Student: The target is a YbaB/EbfC family nucleoid-associated protein from a Paracoccaceae bacterium.

Target sequence: MIPDKFNPMKIAELAKAGKELKNELLLANKEIEEMVIMAESPCQTVKVLCNGNGMIYEVIFNQDRLNSDTDIDLSEATTEAIKKVQSEAVVISAERRRKVTEKVGLPSDFNFNI

Starting binder sequence: QRLSDGEFERRATAADFEDDPDLQDLGSGYTLTATGLSDGTISVDIEYASPDPEVLGRFVARFAERARAAFAQ

Predicted structure:
Amino acid sequence: MIPDKFNPMKIAELAKAGKELKNELLLANKEIEEMVIMAESPCQTVKVLCNGNGMIYEVIFNQDRLNSDTDIDLSEATTEAIKKVQSEAVVISAERRRKVTEKVGLPSDFNFNI
Amino acid sequence: QRLSDGEFERRATAADFEDDPDLQDLGSGYTLTATGLSDGTISVDIEYASPDPEVLGRFVARFAERARAAFAQ
Repeated sequence: MIPDKFNPMKIAELAKAGKELKNELLLANKEIEEMVIMAESPCQTVKVLCNGNGMIYEVIFNQDRLNSDTDIDLSEATTEAIKKVQSEAVVISAERRRKVTEKVGLPSDFNFNI
Repeated sequence: QRLSDGEFERRATAADFEDDPDLQDLGSGYTLTATGLSDGTISVDIEYASPDPEVLGRFVARFAERARAAFAQ
């Protein structure tokens, strides 16, 4: 029977559920944008901060470490700290979005393979 | 170079180092501000971030090195 897709009550229920999911994702996305995530280079010379989307907004260089370790490739240390903080942001933001699918009744592994 | 001689902080932007070709390659999508604190810490604030961490890491590190040298004056 094809007409189930034209049932006004079923269509309205699907539209409401879709709107609720979209609104919950928008709220989670705002929360992700406001996150502060920090990582350090292995040498601890460089700290990098990003939001939950991995957008880098601050890099901090420790002067004491810069003076005491002249072998540091600062470009490499900064790159490693950026990679580390962005990897953490991916994990944290994915976990936050997974909680949205749980809240609205979708399986935790739905469409978002880990 | 345009260094603030305010209280105990110094500031620089990428425009202060226009003679550095490595700092020209990042293009117009970024605004970088370096702040030198009294304890010698260098903080680089970034508006817009590239998803390419190797490019960003190289550029920010070079900018910080130039700012550090300027602040040591």

Tutor: Every structure and binding outcome here is a computed prediction, not a measurement.

Student: Do the binder mutations D39N, I46L and L56H make it stick better in the predictions?

Tutor: No, predicted binding is far worse, with no reliable pose. Originally, the binder's I46 pairs its strand backbone with target Y57, helical L56 rests against target I56 and I82, and loop residue D39 only grazes the target. Polar histidine may suit that greasy patch poorly, but the three effects cannot be separated.

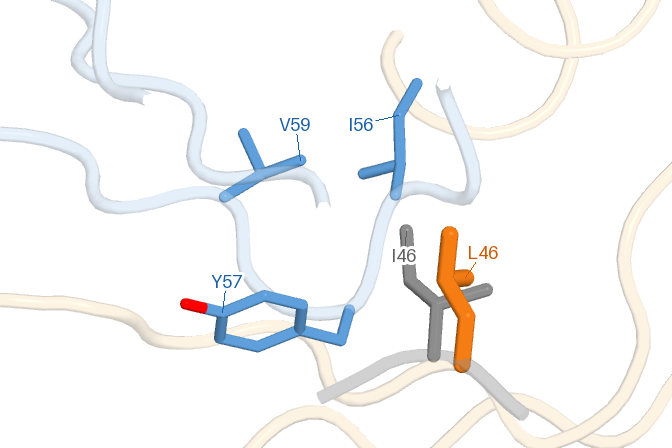
I46L near target I56, Y57 and V59, with the old side chain gray, the new one orange and target residues blue. Dashes in these pictures mark polar contacts in a single prediction; the text goes by what most predictions agree on, which may be fewer bonds.

Student: Do I42V, S50D and V60F leave the target more firmly bound in the model?

Tutor: No, much less firmly, and the model cannot place the binder confidently. Before mutation, strand residue I42 pairs with target F61, loop residue S50 brushes target Q86, and helical V60 nestles against target V59 and F61. A phenyl ring may be too bulky there.

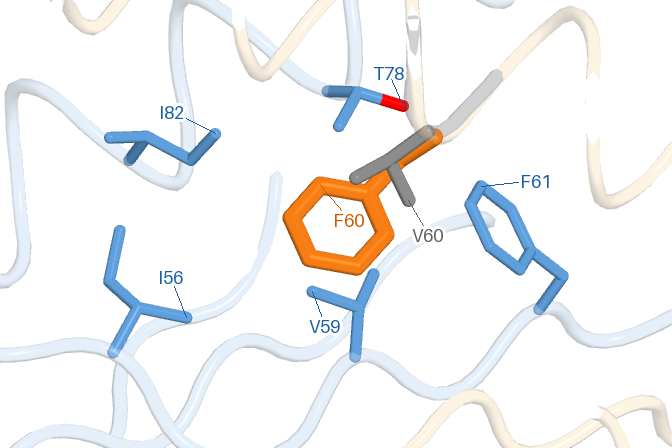
V60F among target I56, V59, F61, T78 and I82.

Student: Are I42Y, I46T and A64L predicted to weaken binding?

Tutor: Yes, greatly. The binder's Y42 keeps the backbone bond to target F61 but loses the side-chain packing, while helical L64 still touches that ring. T46 gives up target Y57 for I56, so disrupted strand pairing is one plausible cause.

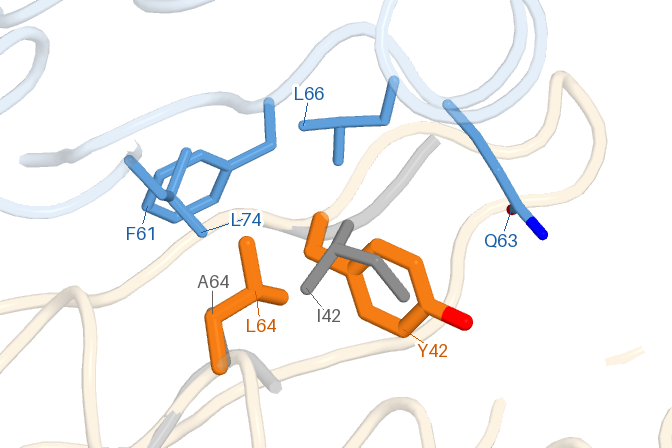
I42Y and A64L near target F61, Q63, L66 and L74.

Student: Do V44R, A64Q and E65I improve predicted binding?

Tutor: No, it is far worse, and no trustworthy pose emerges. The binder's V44, on the strand, and A64, on the helix, both lie against target F61, with E65 against target L74. Long polar side chains probably fit badly around that aromatic ring.

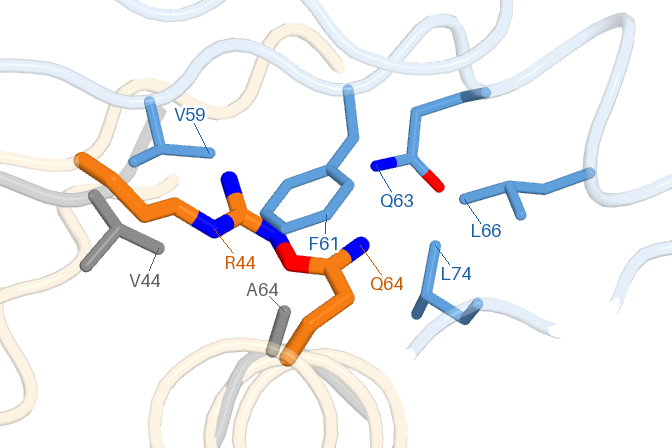
V44R and A64Q near target V59, F61, Q63, L66 and L74.

Student: With D25A and P51D, is the target held more firmly in the model?

Tutor: Yes, the predicted hold is plainly firmer, and this becomes the running best. Neither binder position, 25 in a helix or 51 in a loop, touches the target steadily before or after, so the contacts do not explain the gain.

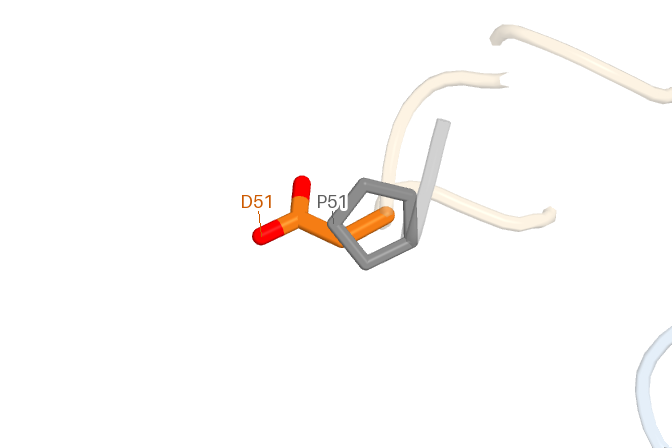
P51D, with no target residue close enough to draw.

Student: Do T41K and R58H weaken predicted binding?

Tutor: No, it looks about the same, and the running best stays. On the binder's strand, K41 lies against target I60, which threonine only skims, while neighboring I42 trades target F61 for Q63. Helical position 58 only grazes target S75 and T79 either way, which may explain its tolerance.

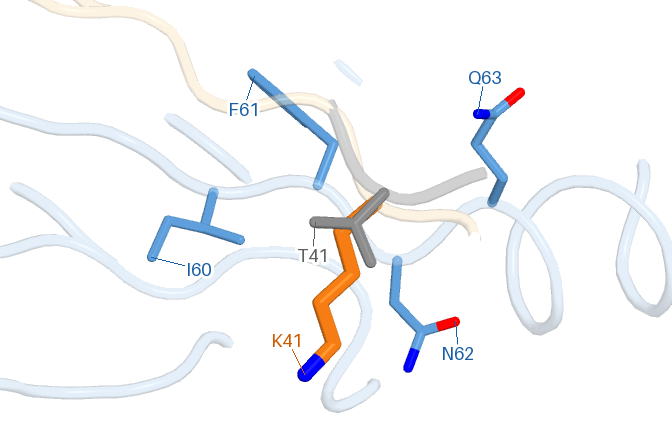
T41K beside target I60, F61, N62 and Q63.

Student: Do T13L, D45H and R68Q make the modelled binder stick better?

Tutor: Yes, predicted binding improves greatly, giving a new running best. On the binder's strand, D45 sits near the like charge of target E58; H45 removes that repulsion and hydrogen-bonds to the backbone of target Y57. On the helix, Q68 keeps arginine's contact with target L66, drops its bond to N67, and instead touches L74 and bonds to the backbones of I72 and L74.

The pose shifts, bringing the binder's R2 into a salt bridge with target D64 and L3 into a backbone bond with target Q63. Binder position 13 makes no steady contact either way. All three mutations carry forward, and none can be credited alone.

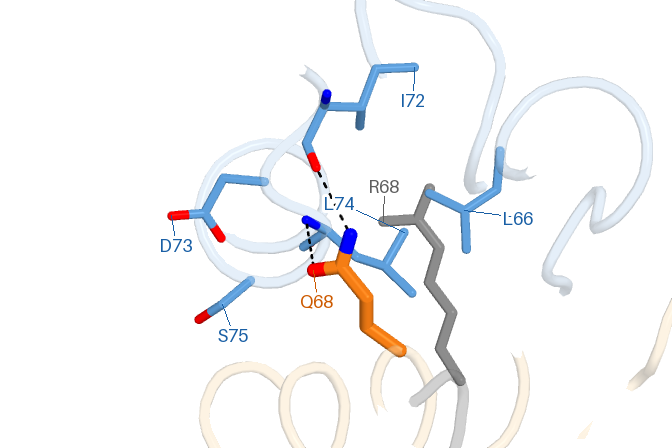
R68Q near target L66, I72, D73, L74 and S75, with the old binder laid onto the new pose.

Student: Do R2Q and L3V give a firmer predicted hold than the running best?

Tutor: No, plainly less firm. Both residues in the binder's N-terminal loop lose steady contact, and neutral glutamine cannot replace the salt bridge to target D64. The binder's F8 also leaves target F61. This suggests the N-terminus is a useful anchor.

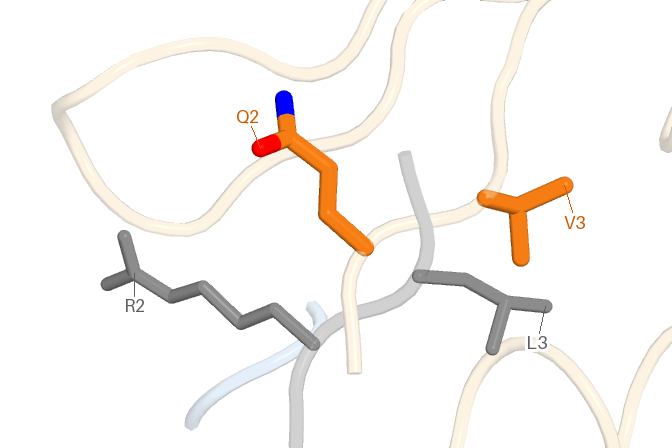
R2Q and L3V, with the old binder laid onto the new pose and no target residue close enough to draw.

Student: Are V44A, E65K and F71W expected to weaken binding?

Tutor: Yes, severely. The binder's A44 keeps its backbone bond to target V59 but no longer reaches F61, and W71 loses phenylalanine's contacts with target F61, Q63 and L66. Helical K65 gains a salt bridge to target D71, but the pose shifts and the N-terminal anchor lets go. The new charge pair apparently cannot offset those losses.

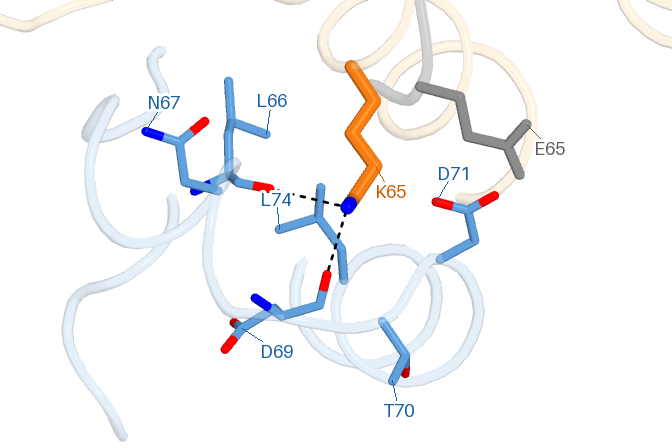
E65K near target L66, D69, T70 and D71, with the old binder laid onto the new pose.

Student: Do H45D and E65R improve binding in the predictions?

Tutor: No, predicted binding is far worse. The binder's D45 loses the bond to target Y57 and again faces the negative E58. R65, like the lysine, forms a salt bridge with target D71 in a shifted pose lacking the N-terminal contacts. Either the repulsion or the shift could be responsible.

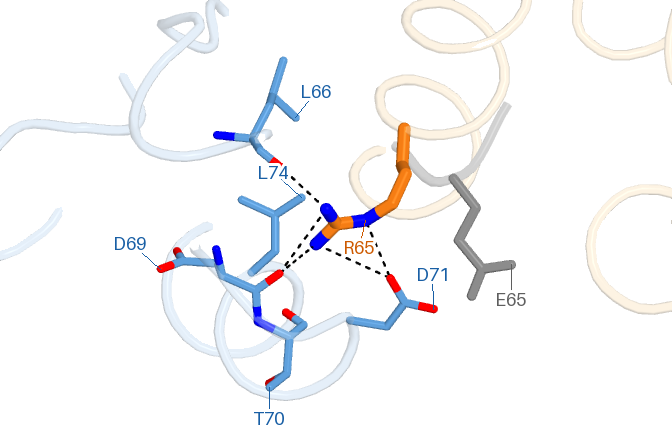
E65R near target L66, D69, T70 and D71, with the old binder laid onto the new pose.

Student: Do A64R and A67L leave the target more firmly bound in the model?

Tutor: No, far less firmly, and the predicted pose is unreliable. In the running best, both of these helical alanines touch target F61, and A64 also meets target L74 and T78. Methyl groups let a helix sit close, so larger side chains probably push it away.

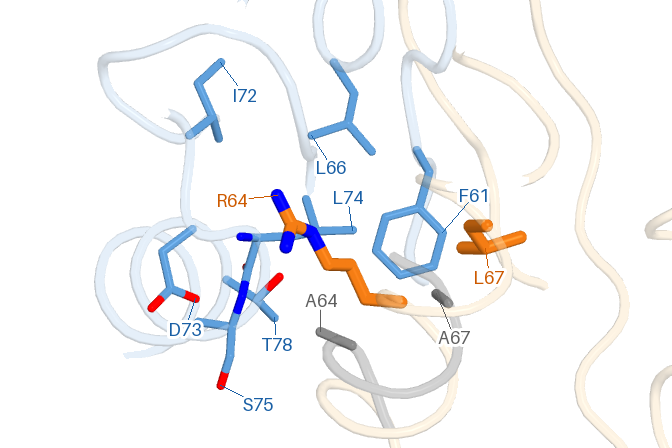
A64R and A67L near target F61, L66, L74 and T78, with the variant laid onto the earlier design's pose.

Student: Do F8Q, V44A and A61V weaken modelled binding?

Tutor: Yes, by a lot. The binder's Q8 and A44 both lose contact with target F61, and the N-terminal anchor detaches. Helical V61 touches target S75 and T79, but alanine's backbone bond to S75 is gone. Stripping nonpolar cover from target F61 is a likely contributor.

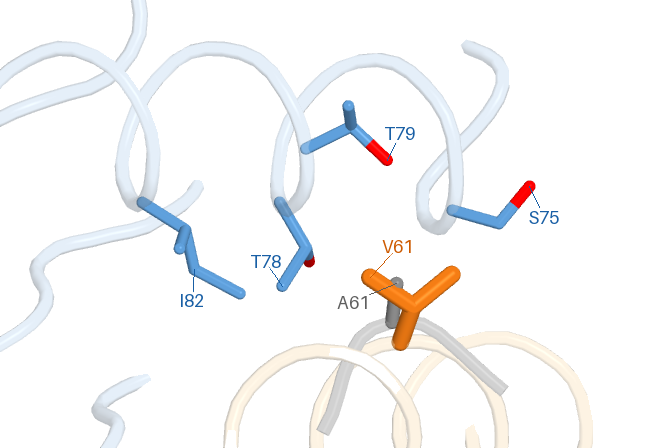
A61V beside target S75, T78, T79 and I82.

Student: Do L56N and A64G make the binder stick better in the model?

Tutor: No, predicted binding is much worse, with no dependable pose. In the running best, L56 covers target M55 and I56, a nonpolar surface ill suited to asparagine. Glycine at binder position 64 removes the methyl facing target F61 and may loosen the helix. Both larger and smaller residues there accompany losses, though always alongside other mutations.

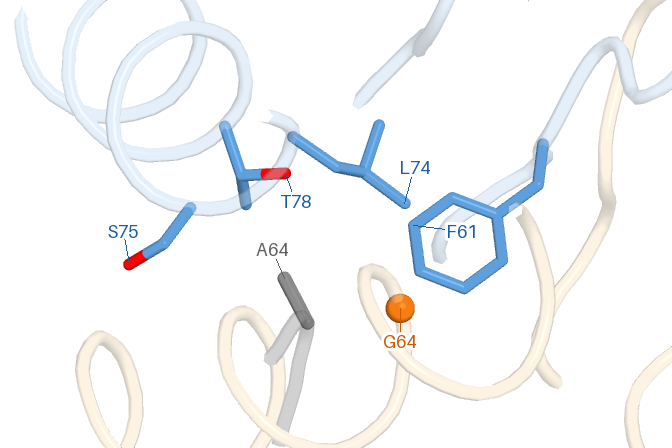
A64G near target F61, L74, S75 and T78, with the variant laid onto the earlier design's pose.

Student: With D39G, E65N and F71N, is the predicted hold firmer?

Tutor: No, it is predicted to be far looser. Binder positions 39 and 65 have only glancing contacts to lose, but N71 abandons target F61, Q63 and L66. The pose shifts and the N-terminus releases. With tryptophan also losing contact there, phenylalanine's particular shape seems to matter.

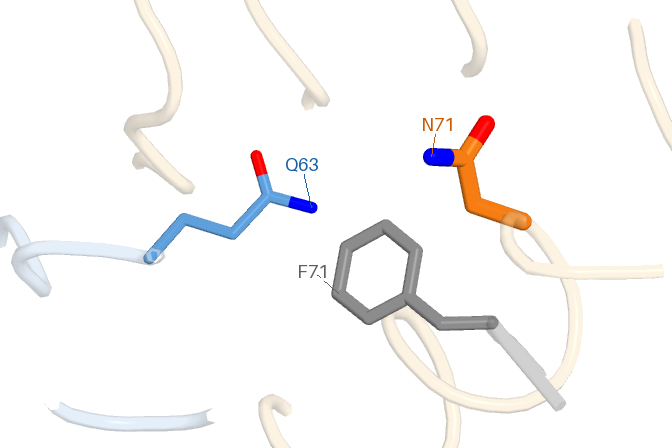
F71N near target Q63, with the old binder laid onto the new pose.

Student: Are I46V, P53Q and Q68R predicted to weaken binding?

Tutor: Yes, greatly. The binder's V46 keeps the contacts with target Y57, while helical Q53 leaves target G54 and M55 for I82 and K83. R68 returns to target N67, losing the bonds to the I72 and L74 backbones, and the shifted pose lacks the N-terminal anchor. That fits a role for glutamine at 68 without isolating it.

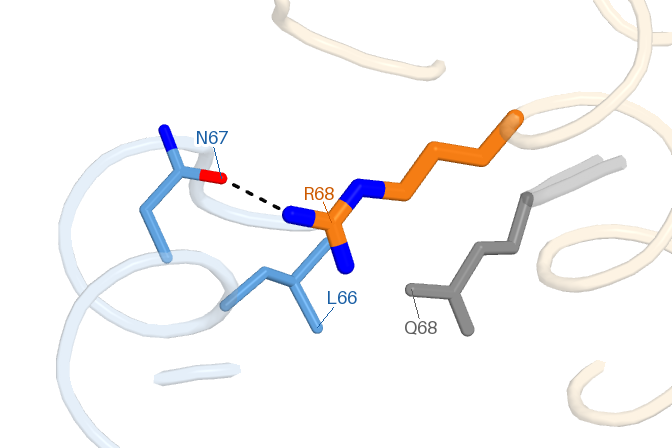
Q68R beside target L66 and N67, with the old binder laid onto the new pose.

Student: Do L37K and I46L improve predicted binding?

Tutor: No, it is plainly worse. On the binder's first strand, K37 loses leucine's faint touch on target I60. L46 keeps its contacts with target Y57 and adds E58, while the binder's T41 and A67 slip off target F61. Leucine suits strands less well than isoleucine, but the contacts do not settle the cause.

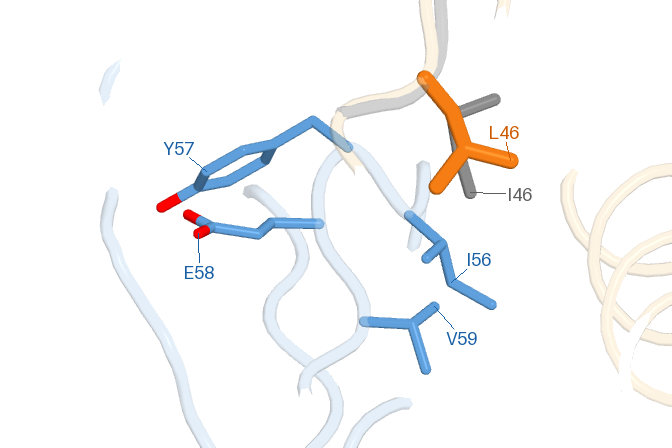
I46L near target I56, Y57, E58 and V59.

Student: Which design comes out best overall?

Tutor: The one carrying D25A and P51D plus T13L, D45H and R68Q. It is predicted to bind far better than the start, with a confidently modelled interface.

Final binder sequence: QRLSDGEFERRALAADFEDDPDLQALGSGYTLTATGLSDGTISVHIEYASDDPEVLGRFVARFAERAQAAFAQ

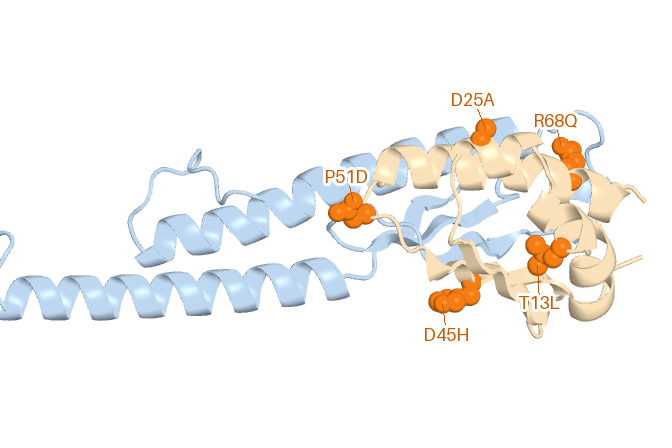
The final complex, with the target pale blue, the binder pale orange and side chains that differ from the start as orange spheres.

Student: What does this target want from a binder?

Tutor: The predictions favor a strand whose I42, V44 and I46 pair with the backbones of target F61, V59 and Y57. They favor close nonpolar packing around target F61, from the binder's F8, V44, F63 and F71 and the small A64 and A67, with L56 and V60 covering the patch around target I56.

At the edges, they favor histidine over an acid at binder position 45, glutamine at 68 to reach the target's backbone, and R2 and L3 to engage target D64 and Q63. Binder positions 41 and 58 look tolerant.

Since the mutations come in groups, these preferences are inferences. The predictions argue against crowding or uncovering target F61, putting polar residues at binder position 56, placing negative charge beside target E58, and gaining a salt bridge to target D71 at the cost of the N-terminal anchor.